# Designing a minibinder against a Marinomonas Hpt domain protein

The target is an Hpt domain protein from Marinomonas.

Target sequence: MIDKAYLDSLTELLGKSTVDQIRLEYVQDSTNKLNQLMSAWGNRDFEELQQLSHSLKSASLNMAAKQFAQQCEIIEKSAKKEDETPIQTVIESLSDLHRETLMALSGYFSMLK

Starting binder sequence: SPLEDLERRKRELFELAKRKLMEDVEEDGGNFTDEEIEADIEDARKFVARFGEIEYEEIIAEMKAQQ

Co-folded model of the target and the binder:
Amino acid sequence: MIDKAYLDSLTELLGKSTVDQIRLEYVQDSTNKLNQLMSAWGNRDFEELQQLSHSLKSASLNMAAKQFAQQCEIIEKSAKKEDETPIQTVIESLSDLHRETLMALSGYFSMLK
Amino acid sequence: SPLEDLERRKRELFELAKRKLMEDVEEDGGNFTDEEIEADIEDARKFVARFGEIEYEEIIAEMKAQQ
Repeated sequence: MIDKAYLDSLTELLGKSTVDQIRLEYVQDSTNKLNQLMSAWGNRDFEELQQLSHSLKSASLNMAAKQFAQQCEIIEKSAKKEDETPIQTVIESLSDLHRETLMALSGYFSMLK
Repeated sequence: SPLEDLERRKRELFELAKRKLMEDVEEDGGNFTDEEIEADIEDARKFVARFGEIEYEEIIAEMKAQQ
């Protein structure tokens, strides 16, 4: 779900408070982008879908959310080809995966406090 | 100096982020274009910059409290 070793490296380098603040910004930003991604998919706007999934992937990697980022990468690459089948498969569980990702991050920082 | 230490930590963070990016590129078997890599590097720069803004404000606030 999350790369705890990477999060350990970030908190050692940056400090717990700073990484936690950036995590809270990620929560809001990723939620907004996920909502926009779902709308772009509903409109079959492949260009916007590609842009949103790329942005989500990058932000998620920076927050050690490797599994969520990998699913966003599938959407990004499939949107380039306008290949709907992999996108439909990922989208069916993407909101649940996002929720689980945020819970795992929250849990990590709860243990540090 | 706290500001010199901040600049060192920013450099170390950027190197860490670049290393993680290159690991992902190698694992993906070369499916990244040069444009995608450059965009990911720029996103890493933004991440480092946000860290720097937070820490800089804390350092300045602490310096003022000591006056």

All structures and binding outcomes described here are computational predictions, and none has been measured experimentally.

## 1. Phe47Met

The first candidate carries Phe47Met in binder helix 2. The starting design has no reliable placement on the target, so Phe47 has no assignable partners. Predicted binding is essentially unchanged. The placement stays uncertain with methionine, and the starting design remains the current lead.

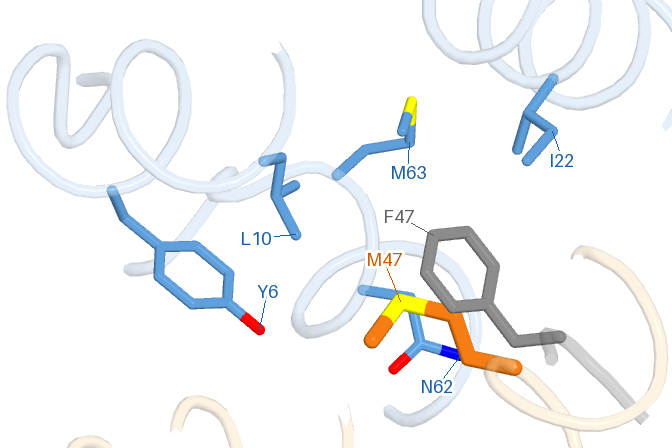
Phe47Met near target Tyr6, Leu10, Ile22 and Asn62, with the old side chain in gray, the new one in orange and target residues in blue. Dashes in these pictures mark polar contacts in a single prediction; some don't hold up in repeat predictions, and the text doesn't count them.

## 2. Asp40Tyr

Asp40Tyr puts an aromatic ring in place of a helix 2 acid whose contacts are likewise undefined. The calculation shows no clear preference. This candidate also fails to settle on the target, so it says little about what position 40 needs, and the change is dropped.

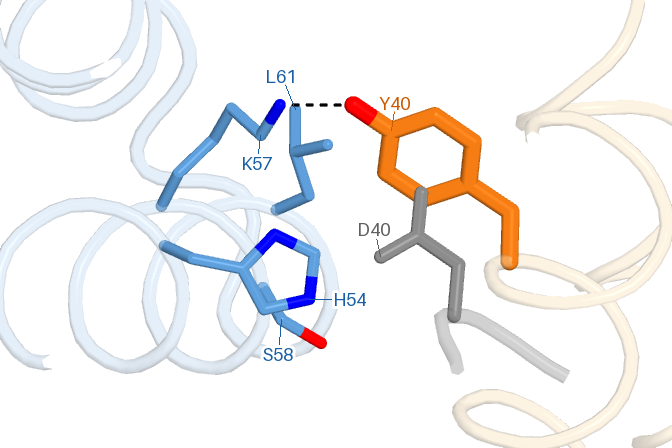
Asp40Tyr with target His54, Lys57, Ser58 and Leu61.

## 3. Lys20Asn

In helix 1, Lys20Asn exchanges a long, positive side chain with no assignable contacts for a short amide. The candidate is predicted to bind far more tightly and becomes the current lead. The binder now takes a defined position, with Asn20 resting against target Tyr6 and hydrogen bonding to the backbone of target Leu61. The amide probably anchors the helix at a distance too short for lysine to fit comfortably.

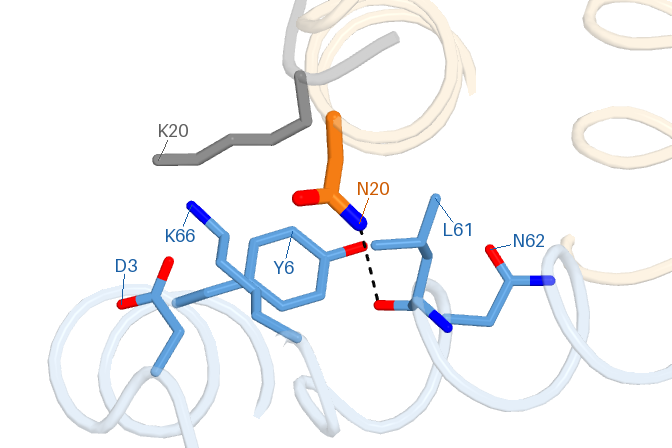
Lys20Asn with target Tyr6, Leu61, Asn62 and Lys66.

## 4. Arg9Lys and Arg11Pro

Arg9Lys and Arg11Pro both lie in helix 1. Binder Arg9 lies against target Leu13 and hydrogen bonds to the backbone of target Leu13 and Leu14, while Arg11 has no lasting target contact. The pair is strongly disfavored by the calculation and is discarded. The binder loses its defined placement. Proline, which lacks the backbone NH needed within a helix, is the likelier cause, although this candidate alone cannot separate the changes.

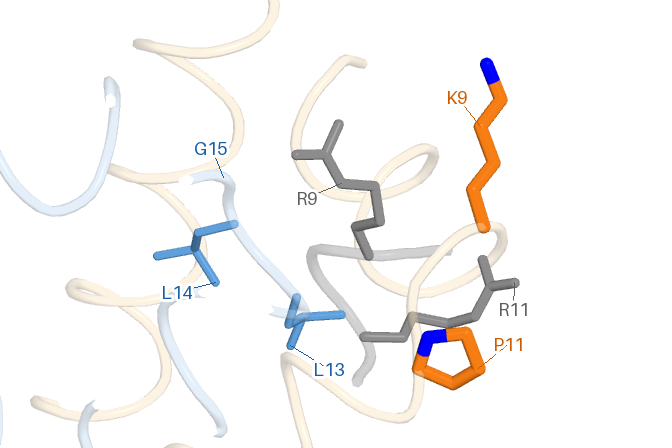
Arg9Lys and Arg11Pro, superimposed on the earlier design's pose, with target Leu13, Leu14 and Gly15.

## 5. Arg9Lys

Arg9Lys now appears alone, replacing the arginine that bonds to the target backbone at Leu13 and Leu14. Predicted binding holds about level, and the current lead stays. Lys9 keeps the contact with target Leu13 but not the hydrogen bonds, which therefore seem dispensable when lysine takes over. This points to proline as the source of the previous loss.

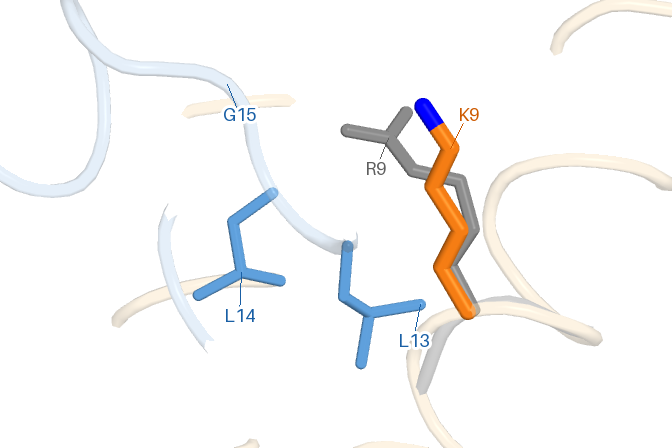
Arg9Lys with target Leu13, Leu14 and Gly15.

## 6. Ile54Trp

Ile54Trp enlarges a helix 2 residue that sits against target Thr18, Gln21 and Ile22. The change is predicted to weaken binding greatly and is not kept. No dependable binding position remains. The indole ring is probably too bulky for the space between these helices.

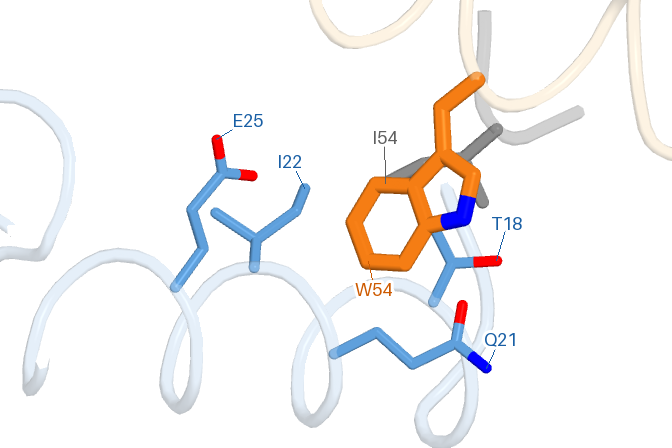
Ile54Trp with target Thr18, Gln21, Ile22 and Glu25.

## 7. Arg9Lys, Leu13Ile, Ala17Leu and Glu58Phe

This candidate combines Arg9Lys, Leu13Ile and Ala17Leu in helix 1 with Glu58Phe in helix 2. Binder Arg9 and Leu13 engage target Leu13 and Leu14, Ala17 grazes target Tyr6 and Asn62, and Glu58 just reaches target Thr18. The candidate is predicted to bind more weakly and is set aside.

Ile13 keeps the same partners and Leu17 presses against target Tyr6 and Asn62, but Lys9 only brushes target Leu13 and Phe58 finds no stable partner. Elsewhere, binder Leu16 gains target Ser9 and Leu10, Asp40 forms a salt bridge with target Lys57, and Leu21 loses target Ser58 and Leu61. The larger Leu17 may shift the helix, though no single change can be blamed.

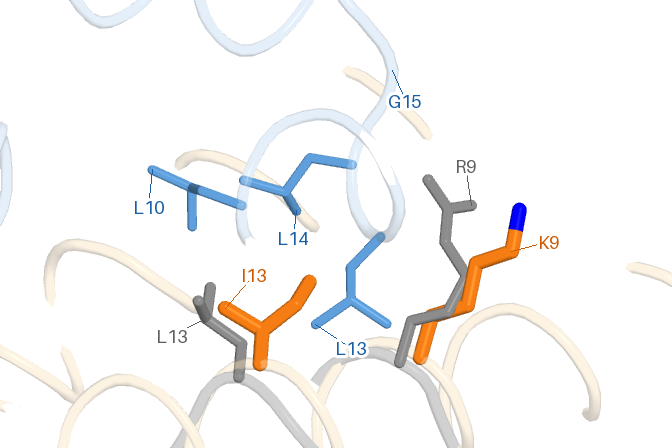
Leu13Ile and Arg9Lys with target Leu10, Leu13, Leu14 and Gly15.

## 8. Asp43Gln

Asp43Gln alters a helix 2 residue that hydrogen bonds to target His54 and Ser58. The change is predicted to diminish binding and is dropped. Gln43 still lies against Ser58, and binder Leu16 picks up target Ser9, but the hydrogen bonds disappear. A short carboxylate probably accepts these bonds better than a longer, neutral amide.

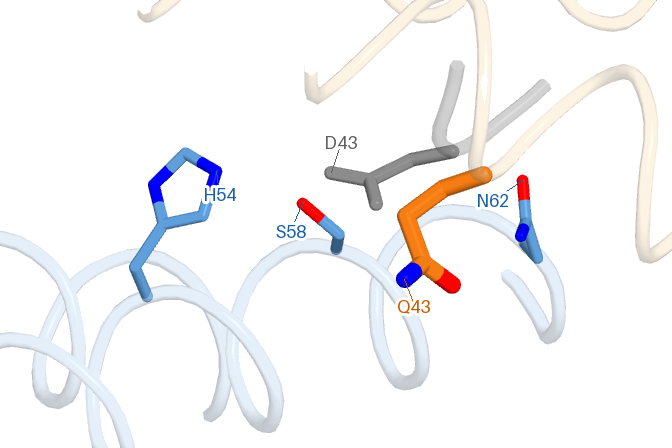
Asp43Gln with target His54, Ser58 and Asn62.

## 9. Arg9Met

Arg9Met places an uncharged chain where arginine bonds to the backbone of target Leu13 and Leu14. Much weaker binding is predicted, so the current lead stands. Met9 only skims those leucines, while binder Leu16 gains target Ser9 and Leu10 and Leu21 loses target Ser58. Lysine also lacks the hydrogen bonds yet is tolerated, so positive charge is probably what matters, perhaps through attraction to the target's backbone carbonyls.

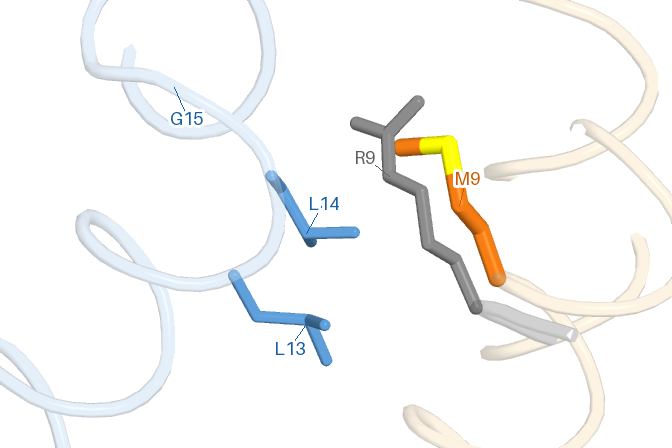
Arg9Met with target Leu13, Leu14 and Gly15.

## 10. Asp24Trp and Ala44Ile

Asp24Trp in helix 1 is paired with Ala44Ile in helix 2. Asp24 sits near the like charge of target Glu73, and Ala44 has no consistent target contact. The calculation strongly favors this candidate, which becomes the current lead.

Trp24 spreads across target Leu61, Lys66, Ala69, Gln70 and Glu73 and hydrogen bonds to Glu73, whereas Ile44 merely grazes target Asn62. Binder Leu16 gains target Ser9 and Leu10, and Phe32 gains target Glu73. Binder Leu21 leaves target Ser58 and Leu61, and Asp28 loses a salt bridge to target Lys77. Trading repulsion for a broad aromatic contact is a plausible explanation, but neither change is tested alone.

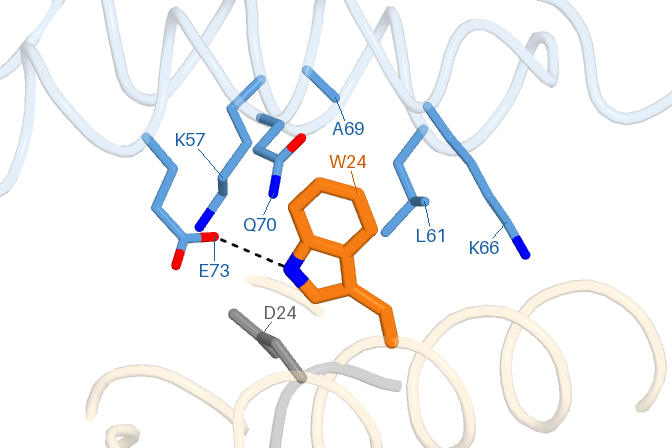
Asp24Trp with target Leu61, Lys66, Ala69, Gln70 and Glu73.

## 11. Asp40Leu

Asp40Leu replaces a helix 2 acid that forms a salt bridge with target Lys57 and a hydrogen bond with target Ser58. The change is predicted to strengthen binding and joins the current lead. Leu40 nestles against target His54, Lys57 and Ser58, and the hydrogen bond from binder Trp24 moves from target Glu73 to the backbone of target Lys66. Covering this patch, including the hydrocarbon part of Lys57, may be worth more than polar bonds that compete with water. The earlier tyrosine offers no fair comparison, since that binder had no defined placement.

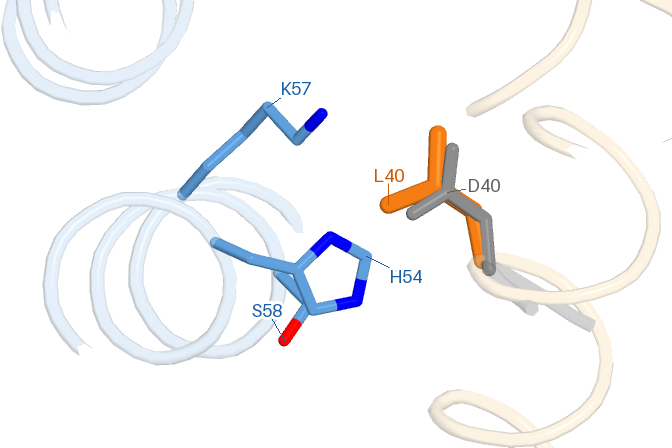
Asp40Leu with target His54, Lys57 and Ser58.

## 12. Glu12Asn and Asp28Gln

Glu12Asn and Asp28Gln turn helix 1 acids into amides. Glu12 leans on target Leu13, while Asp28 hydrogen bonds to target Gln70 and lies near the negative target Glu73. The pair is neither favored nor disfavored by the calculation and is not adopted. Asn12 retains the leucine contact, and Gln28 touches Gln70 only lightly. Relief of repulsion may offset the lost hydrogen bond.

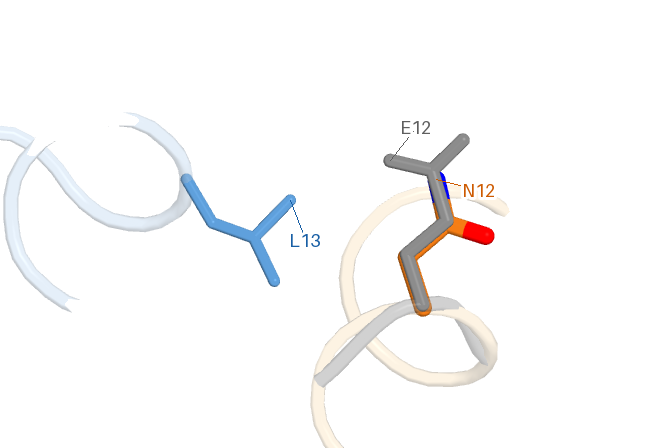
Glu12Asn with target Leu13.

## 13. Arg9Lys, Asp28Gln, Phe51Val and Glu55Leu

Arg9Lys and Asp28Gln return alongside Phe51Val and Glu55Leu in helix 2. Arg9 bonds to the backbone of target Leu13 and Leu14, and Asp28 to target Gln70. Phe51 covers target Leu14 and Thr18, and Glu55 hydrogen bonds to that threonine. Together the changes are predicted to boost binding, and all enter the current lead.

Val51 contacts target Leu14 and Ile22, and Leu55 brushes target Leu14 and Thr18. Lys9 rests on target Leu13, and Gln28 grazes target Gln70. Nearby, binder Phe47 trades target Leu10 for Ile22, and Glu58 gains a hydrogen bond to target Thr18 as Ile54 leaves it. Binder Leu13 also parts from target Leu13. Arg9Lys and Asp28Gln previously appeared in neutral candidates, so repacking around positions 51 and 55 may explain the gain, although no change is isolated.

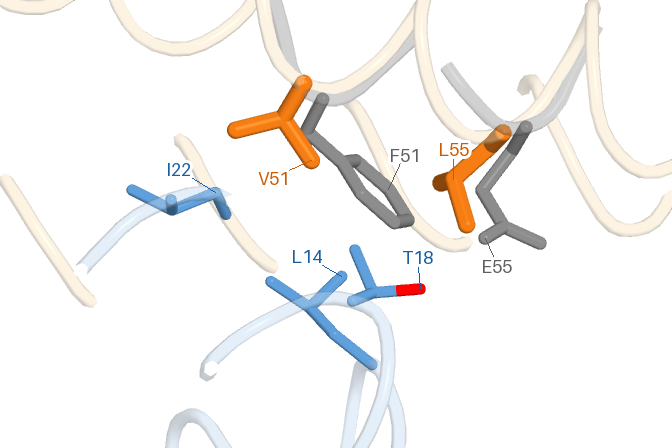
Phe51Val and Glu55Leu with target Leu14, Thr18 and Ile22.

## 14. Trp24Phe, Gln28Asn, Ile37Leu and Glu58Lys

Trp24Phe and Gln28Asn in helix 1 accompany Ile37Leu and Glu58Lys in helix 2. Trp24 spans target Lys57, Leu61, Lys66, Ala69 and Glu73 and bonds to the Lys66 backbone. Gln28 grazes target Gln70, Ile37 has no regular partner, and Glu58 bonds to target Thr18. The candidate is predicted to bind about as tightly as the current lead, which is retained.

Phe24 covers target Leu61, Ala69 and Gln70, Asn28 skims target Gln70 and Glu73, and Leu37 stays unengaged. Lys58 lies against target Thr18 and hydrogen bonds to target Ser17, while binder Glu23 nears the like-charged target Asp3. A smaller aromatic ring may suffice at position 24, or gains and losses may cancel.

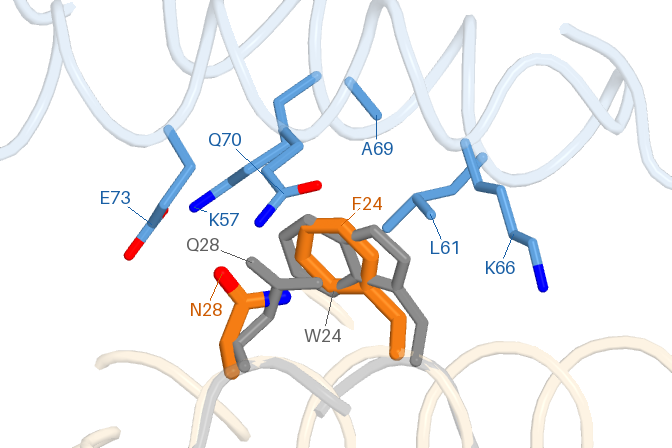
Trp24Phe and Gln28Asn with target Leu61, Lys66, Ala69, Gln70 and Glu73.

## 15. Phe47His

Phe47His introduces a more polar ring where helix 2 meets target Ile22 and Asn62. Predicted binding scarcely moves, and phenylalanine stays. His47 keeps Asn62 but loses Ile22, suggesting that this nonpolar contact is not essential.

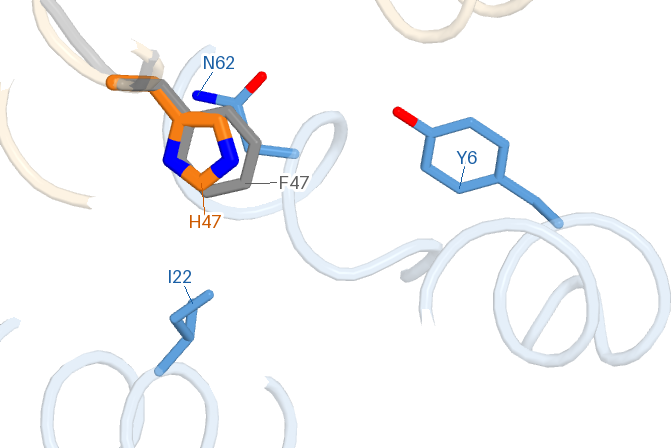
Phe47His with target Tyr6, Ile22 and Asn62.

## 16. Glu23Arg and Glu58Phe

Glu23Arg reverses a helix 1 charge that lightly touches target Lys66, and Glu58Phe replaces the helix 2 residue hydrogen bonded to target Thr18. The calculation is indifferent to the pair, and neither is kept. Arg23 makes no persistent contact, while Phe58 lies over target Ser17 and Thr18. The new packing may compensate for the lost bond.

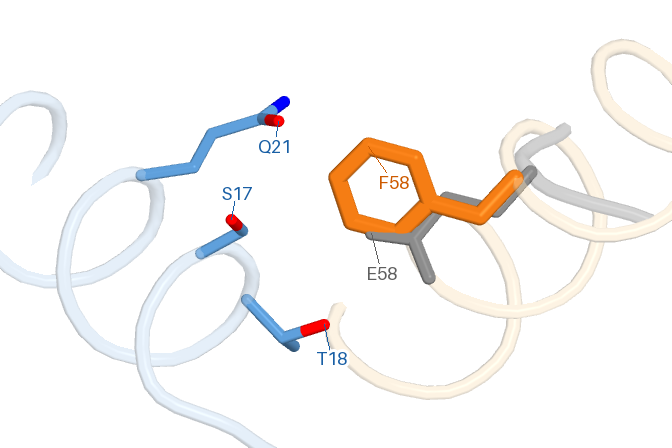
Glu58Phe with target Ser17, Thr18 and Gln21.

## The final design and what the target prefers

Candidate 13 is the best overall and is predicted to bind far more tightly than the start. It carries Arg9Lys, Lys20Asn, Asp24Trp, Asp28Gln, Asp40Leu, Ala44Ile, Phe51Val and Glu55Leu.

Final binder sequence: SPLEDLERKKRELFELAKRNLMEWVEEQGGNFTDEEIEALIEDIRKFVARVGEILYEEIIAEMKAQQ

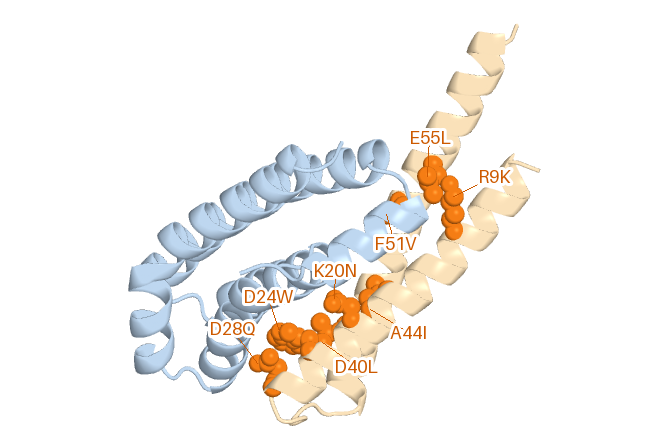
The final complex, with the target in pale blue, the binder in pale orange and side chains that differ from the start as orange spheres.

On binder helix 1, the predictions favor a short amide at position 20, set against target Tyr6 and the Leu61 backbone, and a positive residue at position 9 beside target Leu13. Binder leucines 13 and 16 cover the neighboring target surface from Tyr6 to Leu14. An aromatic ring appears to suit position 24, over target Leu61 and Ala69, although it is only tested alongside other changes.

On helix 2, they favor leucine at position 40 and aspartate at 43, both facing target His54 and Ser58. Binder Phe47, Val51 and Ile54 supply nonpolar contact around target Leu14, Gln21 and Ile22, with histidine tolerated at 47. Modelled salt bridges join binder Glu27, Glu36 and Arg50 to target Lys66, Lys77 and Glu25, respectively, but their value is untested.

The calculations disfavor methionine at binder position 9, glutamine at 43, tryptophan at 54 and, by inference, proline at 11. They also disfavor the combination of Arg9Lys, Leu13Ile, Ala17Leu and Glu58Phe.